# Substitutions in a minibinder against a peptidase inhibitor family I36 protein

The target is a peptidase inhibitor family I36 protein from Actinomycetes.

Target sequence: MRKVKMMRTAAALALAVGTMTAVTATQAQAAEAAASHGCPSGYVCAYPGAGWNGDRPSHKWYTYGAHNLSNMVGTYRLYNNQTGGATVRTCTGYNGTGCQGYLPAGWYIDKDMTPINSITLQP

Starting binder sequence: MTEEMLREIAEDFTDSFLKSNPKLKKKFEKAAKKAKSDLEYVALGKKYAYKLTGASREKRQNFLIQMDKVEEELKAQ

Folding the sequences together gives this model.
Amino acid sequence: MRKVKMMRTAAALALAVGTMTAVTATQAQAAEAAASHGCPSGYVCAYPGAGWNGDRPSHKWYTYGAHNLSNMVGTYRLYNNQTGGATVRTCTGYNGTGCQGYLPAGWYIDKDMTPINSITLQP
Amino acid sequence: MTEEMLREIAEDFTDSFLKSNPKLKKKFEKAAKKAKSDLEYVALGKKYAYKLTGASREKRQNFLIQMDKVEEELKAQ
Repeated sequence: MRKVKMMRTAAALALAVGTMTAVTATQAQAAEAAASHGCPSGYVCAYPGAGWNGDRPSHKWYTYGAHNLSNMVGTYRLYNNQTGGATVRTCTGYNGTGCQGYLPAGWYIDKDMTPINSITLQP
Repeated sequence: MTEEMLREIAEDFTDSFLKSNPKLKKKFEKAAKKAKSDLEYVALGKKYAYKLTGASREKRQNFLIQMDKVEEELKAQ
């Protein structure tokens, strides 16, 4: 039960209250925003424009393989926050066809995504 | 990373950076056909970064940093 709001009980021992209220939620949000530009570890993220969009990606992808895109017009920052040296490619066709380039883990590219119809994530 | 991958990475960065000036991009592509190595290709891309006068200082600097990373990886081959 996350909401101890309830009670009046001694379940709010100093350890539980301090840990739950201040540390977990605030630190996780700040660490995620500061460390990853709002892109969780293991993900590839895209941001509208040539910047980080206030650390708010418009798209996120996690699973290996092809991901078809829709309505991605103009420049996006594509950020590879995957682990293990995984890469992402951009592809002019659907289903991961017509791919060119590689974006290594930890790198980003500002790219016109208008002609791009899929991306691929690969280990 | 393989050298073939590093070349494709450099090509994607350079093509994306020069996309806003198709005339300059075409000029770069002609010059790049004469590059004798992938290191020479990267050096040429960095040289052309200063020819794209409409790019913001930040956009140019980001491109140069990214191409420097490719160059370092190529030299480690």

All structures and binding outcomes described here were computed, and none was measured.

1. The first mutant changed binder Asn62 to Leu and Val70 to Thr, both in helix 4. Asn62 had hydrogen-bonded to target Tyr108, and Val70 had rested against target Trp107. Predicted binding was much weaker, and the starting design remained the running best. No reliable pose emerged. Leucine cannot make the side-chain hydrogen bond and threonine puts a hydroxyl beside an aromatic ring, so either could be responsible.

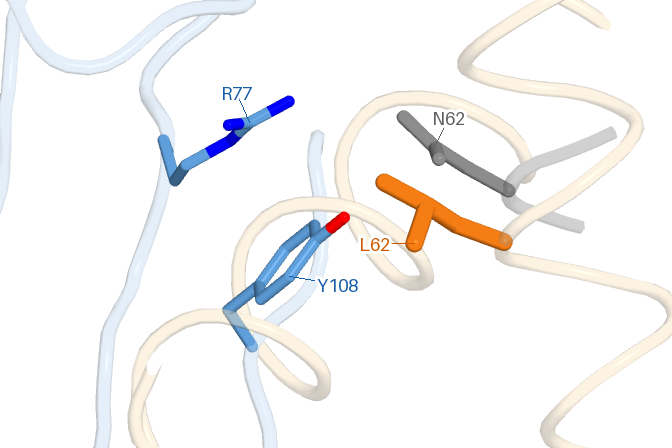
Asn62 to Leu near target Arg77 and Tyr108, overlaid on the earlier pose, with the old side chain gray, the new one orange and target residues blue. Dashes in these pictures mark polar contacts in a single prediction; some don't hold up in repeat predictions, and the text doesn't count them.

2. In binder helix 1, Glu8 to Gly was paired with Ser16 to Asp. Glu8 had formed a salt bridge with target Arg89, hydrogen-bonded to the Gly101 backbone and lain against Tyr102; Ser16 had only grazed target Ile109, Asp110 and Lys111. The calculation strongly disfavored the pair, which was dropped. The binder could not be placed with confidence. Glycine removes the side chain and tends to loosen helices, while aspartate may fit poorly near target Asp110.

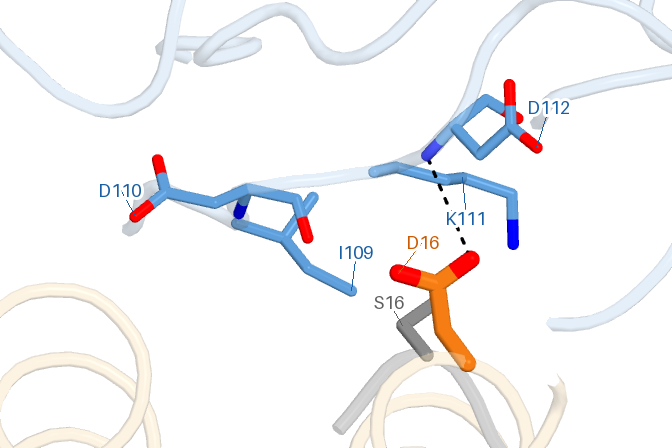
Ser16 to Asp, with target Ile109, Asp110, Lys111 and Asp112.

3. Thr53 to Lys altered a binder loop residue that had no lasting contact with the target. It was predicted to be harmful and was not kept. The lysine made no lasting contact either, so the interface offers no explanation.

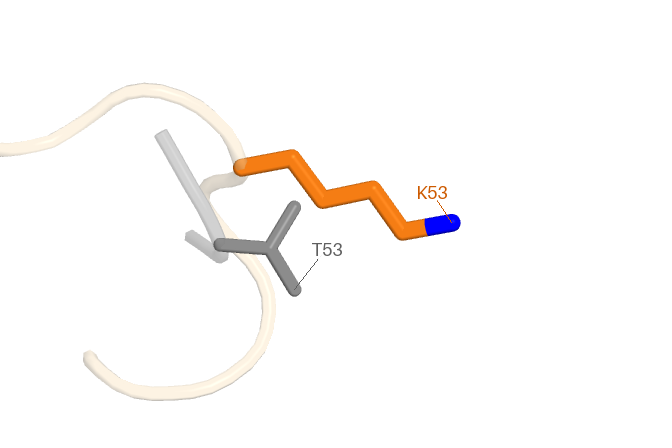
Thr53 to Lys, with no target residue near enough to draw.

4. This mutant combined Ile9 to Met and Lys19 to Ser in binder helix 1. Ile9 had touched target Tyr102 and Pro104, and Lys19 had formed a salt bridge with target Asp112. It was expected to be a much weaker binder and was set aside. Met9 kept both contacts and reached target Trp107, but Ser19 left Asp112, and binder Glu8 lost its hydrogen bond to target Gly101. The missing polar interactions may have outweighed the added packing, though the two substitutions were not separated.

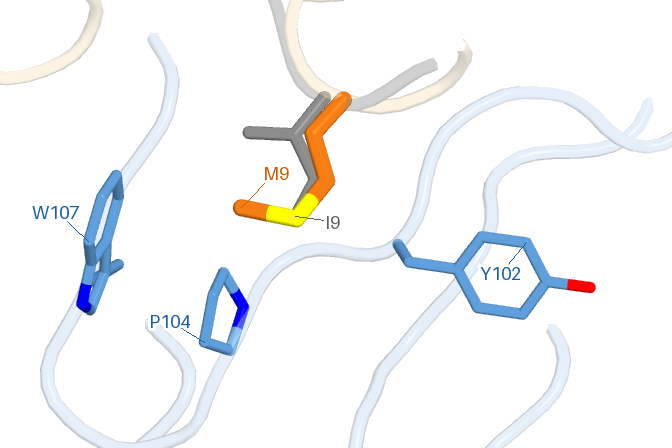
Ile9 to Met, with target Tyr102, Pro104 and Trp107.

5. Binder Val70 to Glu changed a side chain that lay against target Trp107. The substitution was predicted to be very harmful, leaving the running best unchanged. No dependable pose was found, plausibly because a carboxylate pressed against the indole ring would give up water without gaining a charged partner.

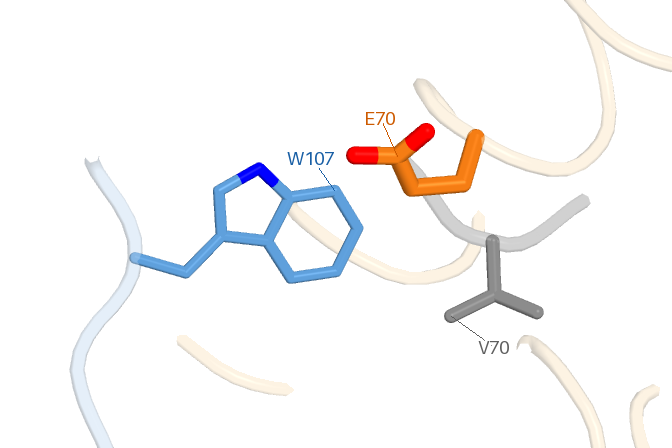
Val70 to Glu beside target Trp107, overlaid on the earlier pose.

6. Asp38 to Ser, in binder helix 3, came with Lys59 to Ser, in helix 4. Neither original residue had touched the target consistently. Predicted binding was stronger, and this mutant became the running best, carrying both serines forward. Neither serine engaged the target, so the contacts do not explain the gain, and neither substitution can be credited alone.

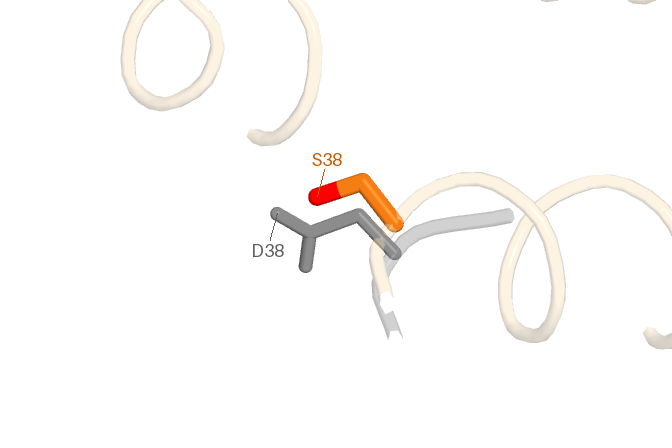
Asp38 to Ser, with no target residue within drawing range.

7. Met5 to Trp enlarged a residue in binder helix 1 that had leaned on target Tyr102. The calculation disfavored it, and methionine stayed. Trp5 touched target Thr87, Tyr102 and Pro104 and hydrogen-bonded to the Tyr102 backbone, while binder Met1, Asn62 and Gln66 also gained contacts. However, binder Glu8 lost its hold on target Arg89, Gly101 and Tyr102. The bulky ring probably displaced interactions worth more than those it added.

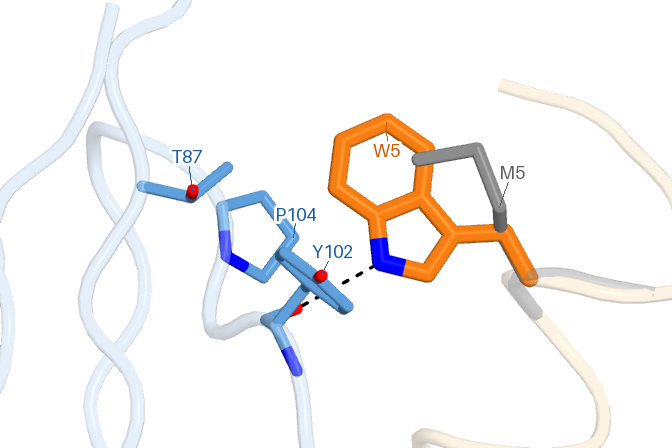
Met5 to Trp near target Thr87, Tyr102 and Pro104, with the old binder overlaid on the new pose.

8. Glu73 to Ile replaced a residue in binder helix 4 that had just brushed target Trp107. It was predicted to be harmless but no real help, and was not carried forward. Ile73 did settle against Trp107, which suggests that extra nonpolar contact at this edge adds little.

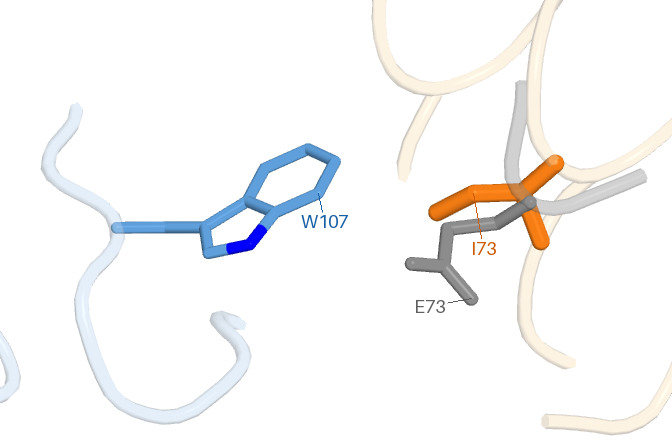
Glu73 to Ile, with target Trp107.

9. Two binder acids traded lengths in Glu8 to Asp and Asp12 to Glu. Glu8 had engaged target Arg89, Gly101 and Tyr102; Asp12 had touched target Gly101 and Ile109 and formed a salt bridge with Lys111. Predicted binding was far weaker, and the pair was discarded. Glu12 retained Ile109 and Lys111, but Asp8 held no stable contact. Binder Met5 and Ile9 also left target Tyr102, although Met1 and Gln66 gained contacts elsewhere. Aspartate may be too short to reach Arg89, but the substitution at position 12 could share the blame.

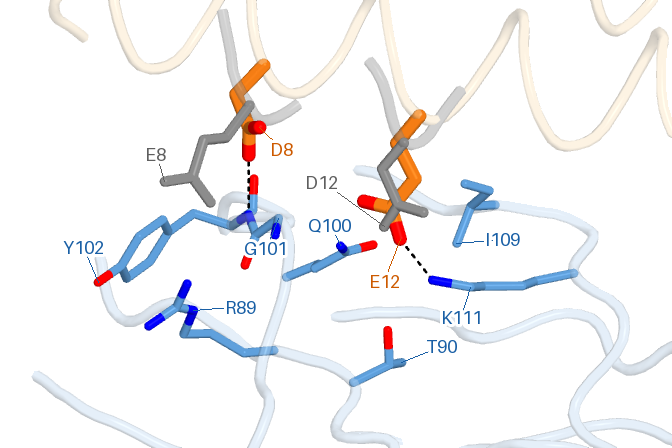
Glu8 to Asp and Asp12 to Glu, with target residues including Arg89, Gly101, Tyr102, Ile109 and Lys111.

10. Lys69 to Glu reversed the charge of a residue in binder helix 4 that had lain along target Trp107. This mutant was expected to be a far weaker binder and was not retained. Glu69 still touched Trp107 and also met target Lys3, while binder Ile9 lost a contact with Trp107. Lysine's long hydrocarbon stem and positive charge probably suit the electron-rich ring better than a carboxylate does.

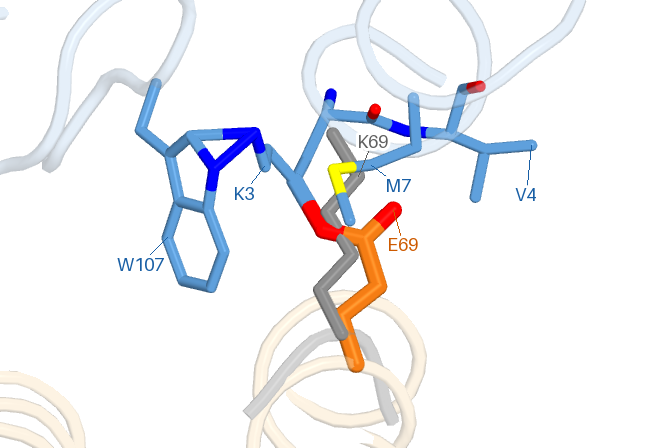
Lys69 to Glu, with target Lys3, Val4, Met7 and Trp107.

11. Binder Val70 to Arg put a long, positive side chain where valine had met target Trp107. The calculation heavily disfavored it, so valine remained. The pose was uncertain. Arginine can stack on tryptophan, but this spot may lack room for it or tolerate neither sign of charge.

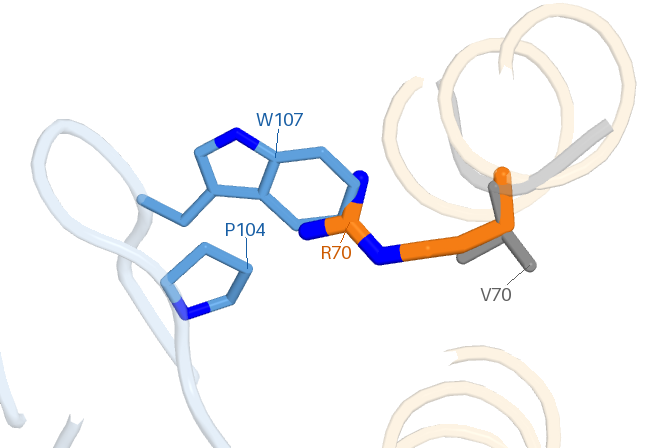
Val70 to Arg near target Pro104 and Trp107, overlaid on the earlier pose.

12. Binder Ser16 to Val replaced a small residue that had skimmed target Ile109, Asp110 and Lys111. It was predicted to be very harmful and was dropped. Val16 pressed against Ile109 and Lys111, and binder Gln66 gained contact with target Trp107. However, binder Asp12 no longer packed against target Ile109, nor binder Lys19 against target Asp112. A side chain larger than serine may wedge helix 1 away from this strand, which would also fit the earlier aspartate mutant.

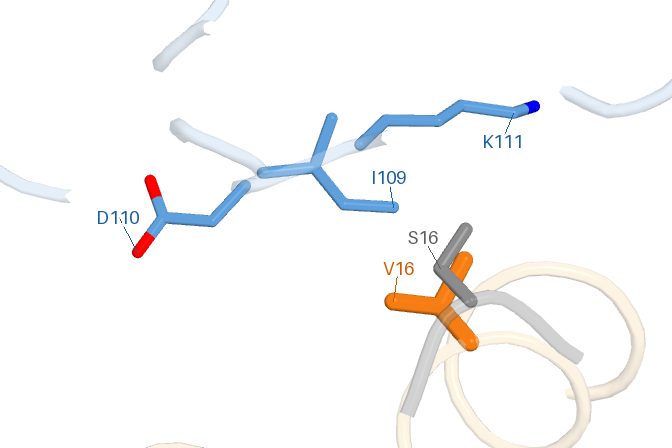
Ser16 to Val, with target Ile109, Asp110 and Lys111.

13. Binder Val70 to Phe offered target Trp107 an aromatic neighbor in place of a small aliphatic one. Predicted binding was much weaker, and the running best stood. No trustworthy pose resulted. Taken with the threonine, glutamate and arginine mutants, this suggests that position 70 needs to be both compact and nonpolar.

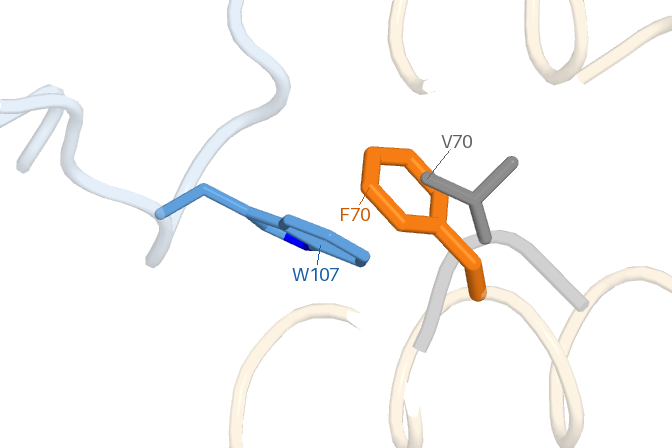
Val70 to Phe, with target Trp107.

14. Phe13 to Leu, in binder helix 1, was combined with Lys69 to Pro, in helix 4. Phe13 had nestled against target Trp107 and Ile109, and Lys69 against Trp107. The pair was strongly disfavored by the calculation and was not kept. The binder found no convincing placement. Leucine offers less surface than phenylalanine, and proline both removes lysine's stem and disrupts helices, so either could have contributed.

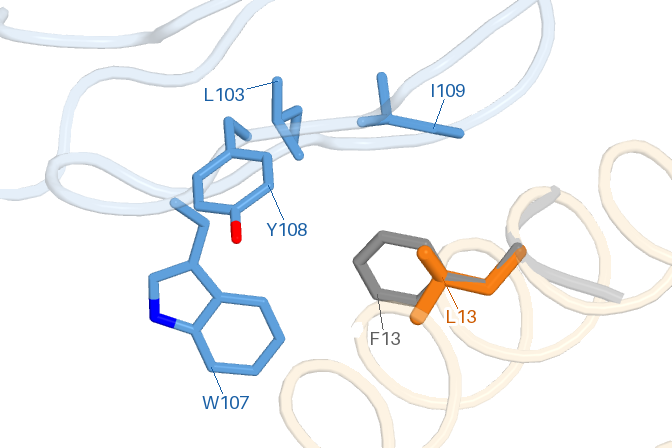
Phe13 to Leu near target Leu103, Trp107, Tyr108 and Ile109, overlaid on the earlier pose.

15. This mutant joined binder Glu8 to Phe with Phe13 to Leu. Glu8 had contacted target Arg89, Gly101 and Tyr102, and Phe13 had touched target Trp107 and Ile109. It was expected to be a much weaker binder and was abandoned. Its pose was unreliable. Phenylalanine cannot supply glutamate's salt bridge or hydrogen bond, and Leu13 may again have left a gap, but their effects cannot be disentangled.

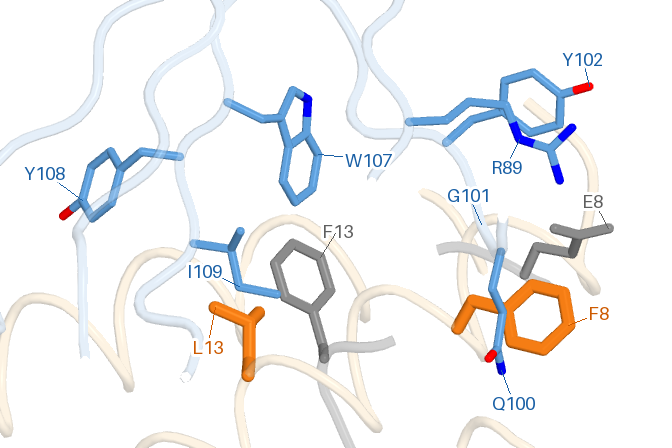
Glu8 to Phe and Phe13 to Leu, with target residues including Arg89, Gly101, Tyr102, Trp107 and Ile109.

16. Gln66 to Val changed a residue in binder helix 4 that had hydrogen-bonded to the backbone of target Tyr108. The substitution was predicted to be helpful and joined the running best. Val66 sat against target Trp107. Binder Phe13 gained contact with target Tyr108, binder Ser16 settled onto target Ile109, and binder Glu58 formed a salt bridge with target Arg77. Binder Ile9 and Asp12 lost target Trp107 and Ile109, respectively. A compact nonpolar side chain may have seated the helices more snugly, repaying the lost hydrogen bond.

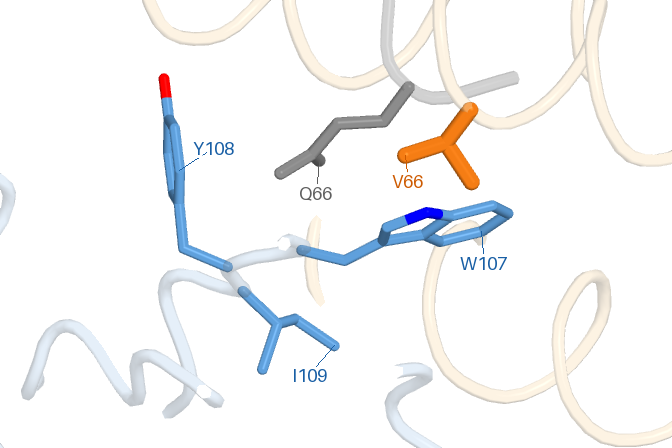
Gln66 to Val, with target Trp107, Tyr108 and Ile109.

The best design overall carried Asp38 to Ser, Lys59 to Ser and Gln66 to Val. Its predicted binding was much stronger than that of the starting design, and its interface was modelled with confidence.

Final binder sequence: MTEEMLREIAEDFTDSFLKSNPKLKKKFEKAAKKAKSSLEYVALGKKYAYKLTGASRESRQNFLIVMDKVEEELKAQ

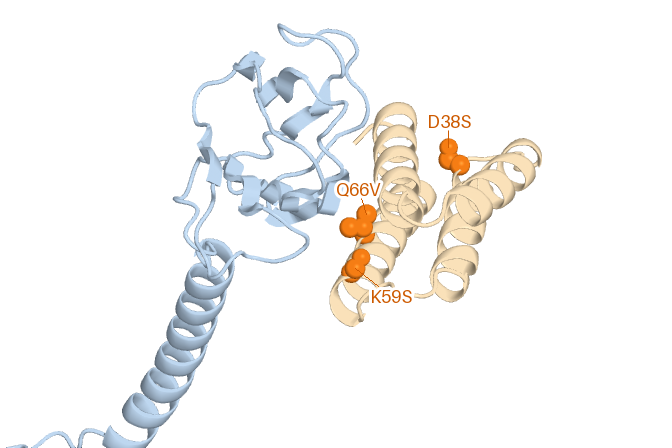
The whole final complex, with the target pale blue, the binder pale orange and the side chains that differ from the start as orange spheres.

The predictions favored a binder that surrounded target Trp107 with Phe13, compact nonpolar valines at 66 and 70, and a long, positive lysine at 69. Nonpolar binder Met5 and Ile9 covered target Tyr102. Around this core, binder Glu8, Asp12, Lys19 and Glu58 paired with oppositely charged target Arg89, Lys111, Asp112 and Arg77, respectively, and binder Asn62 hydrogen-bonded to target Tyr108. Support for the individual side chains at 8, 9, 12, 13, 19 and 62 was less direct, since they changed only in pairs, and position 58 was never varied.

The calculations argued against charge or bulk at binder position 70, an acid at 69, a residue larger than serine at 16 and tryptophan at 5. Added contacts were disfavored where they came at the expense of existing ones, such as those of binder Glu8.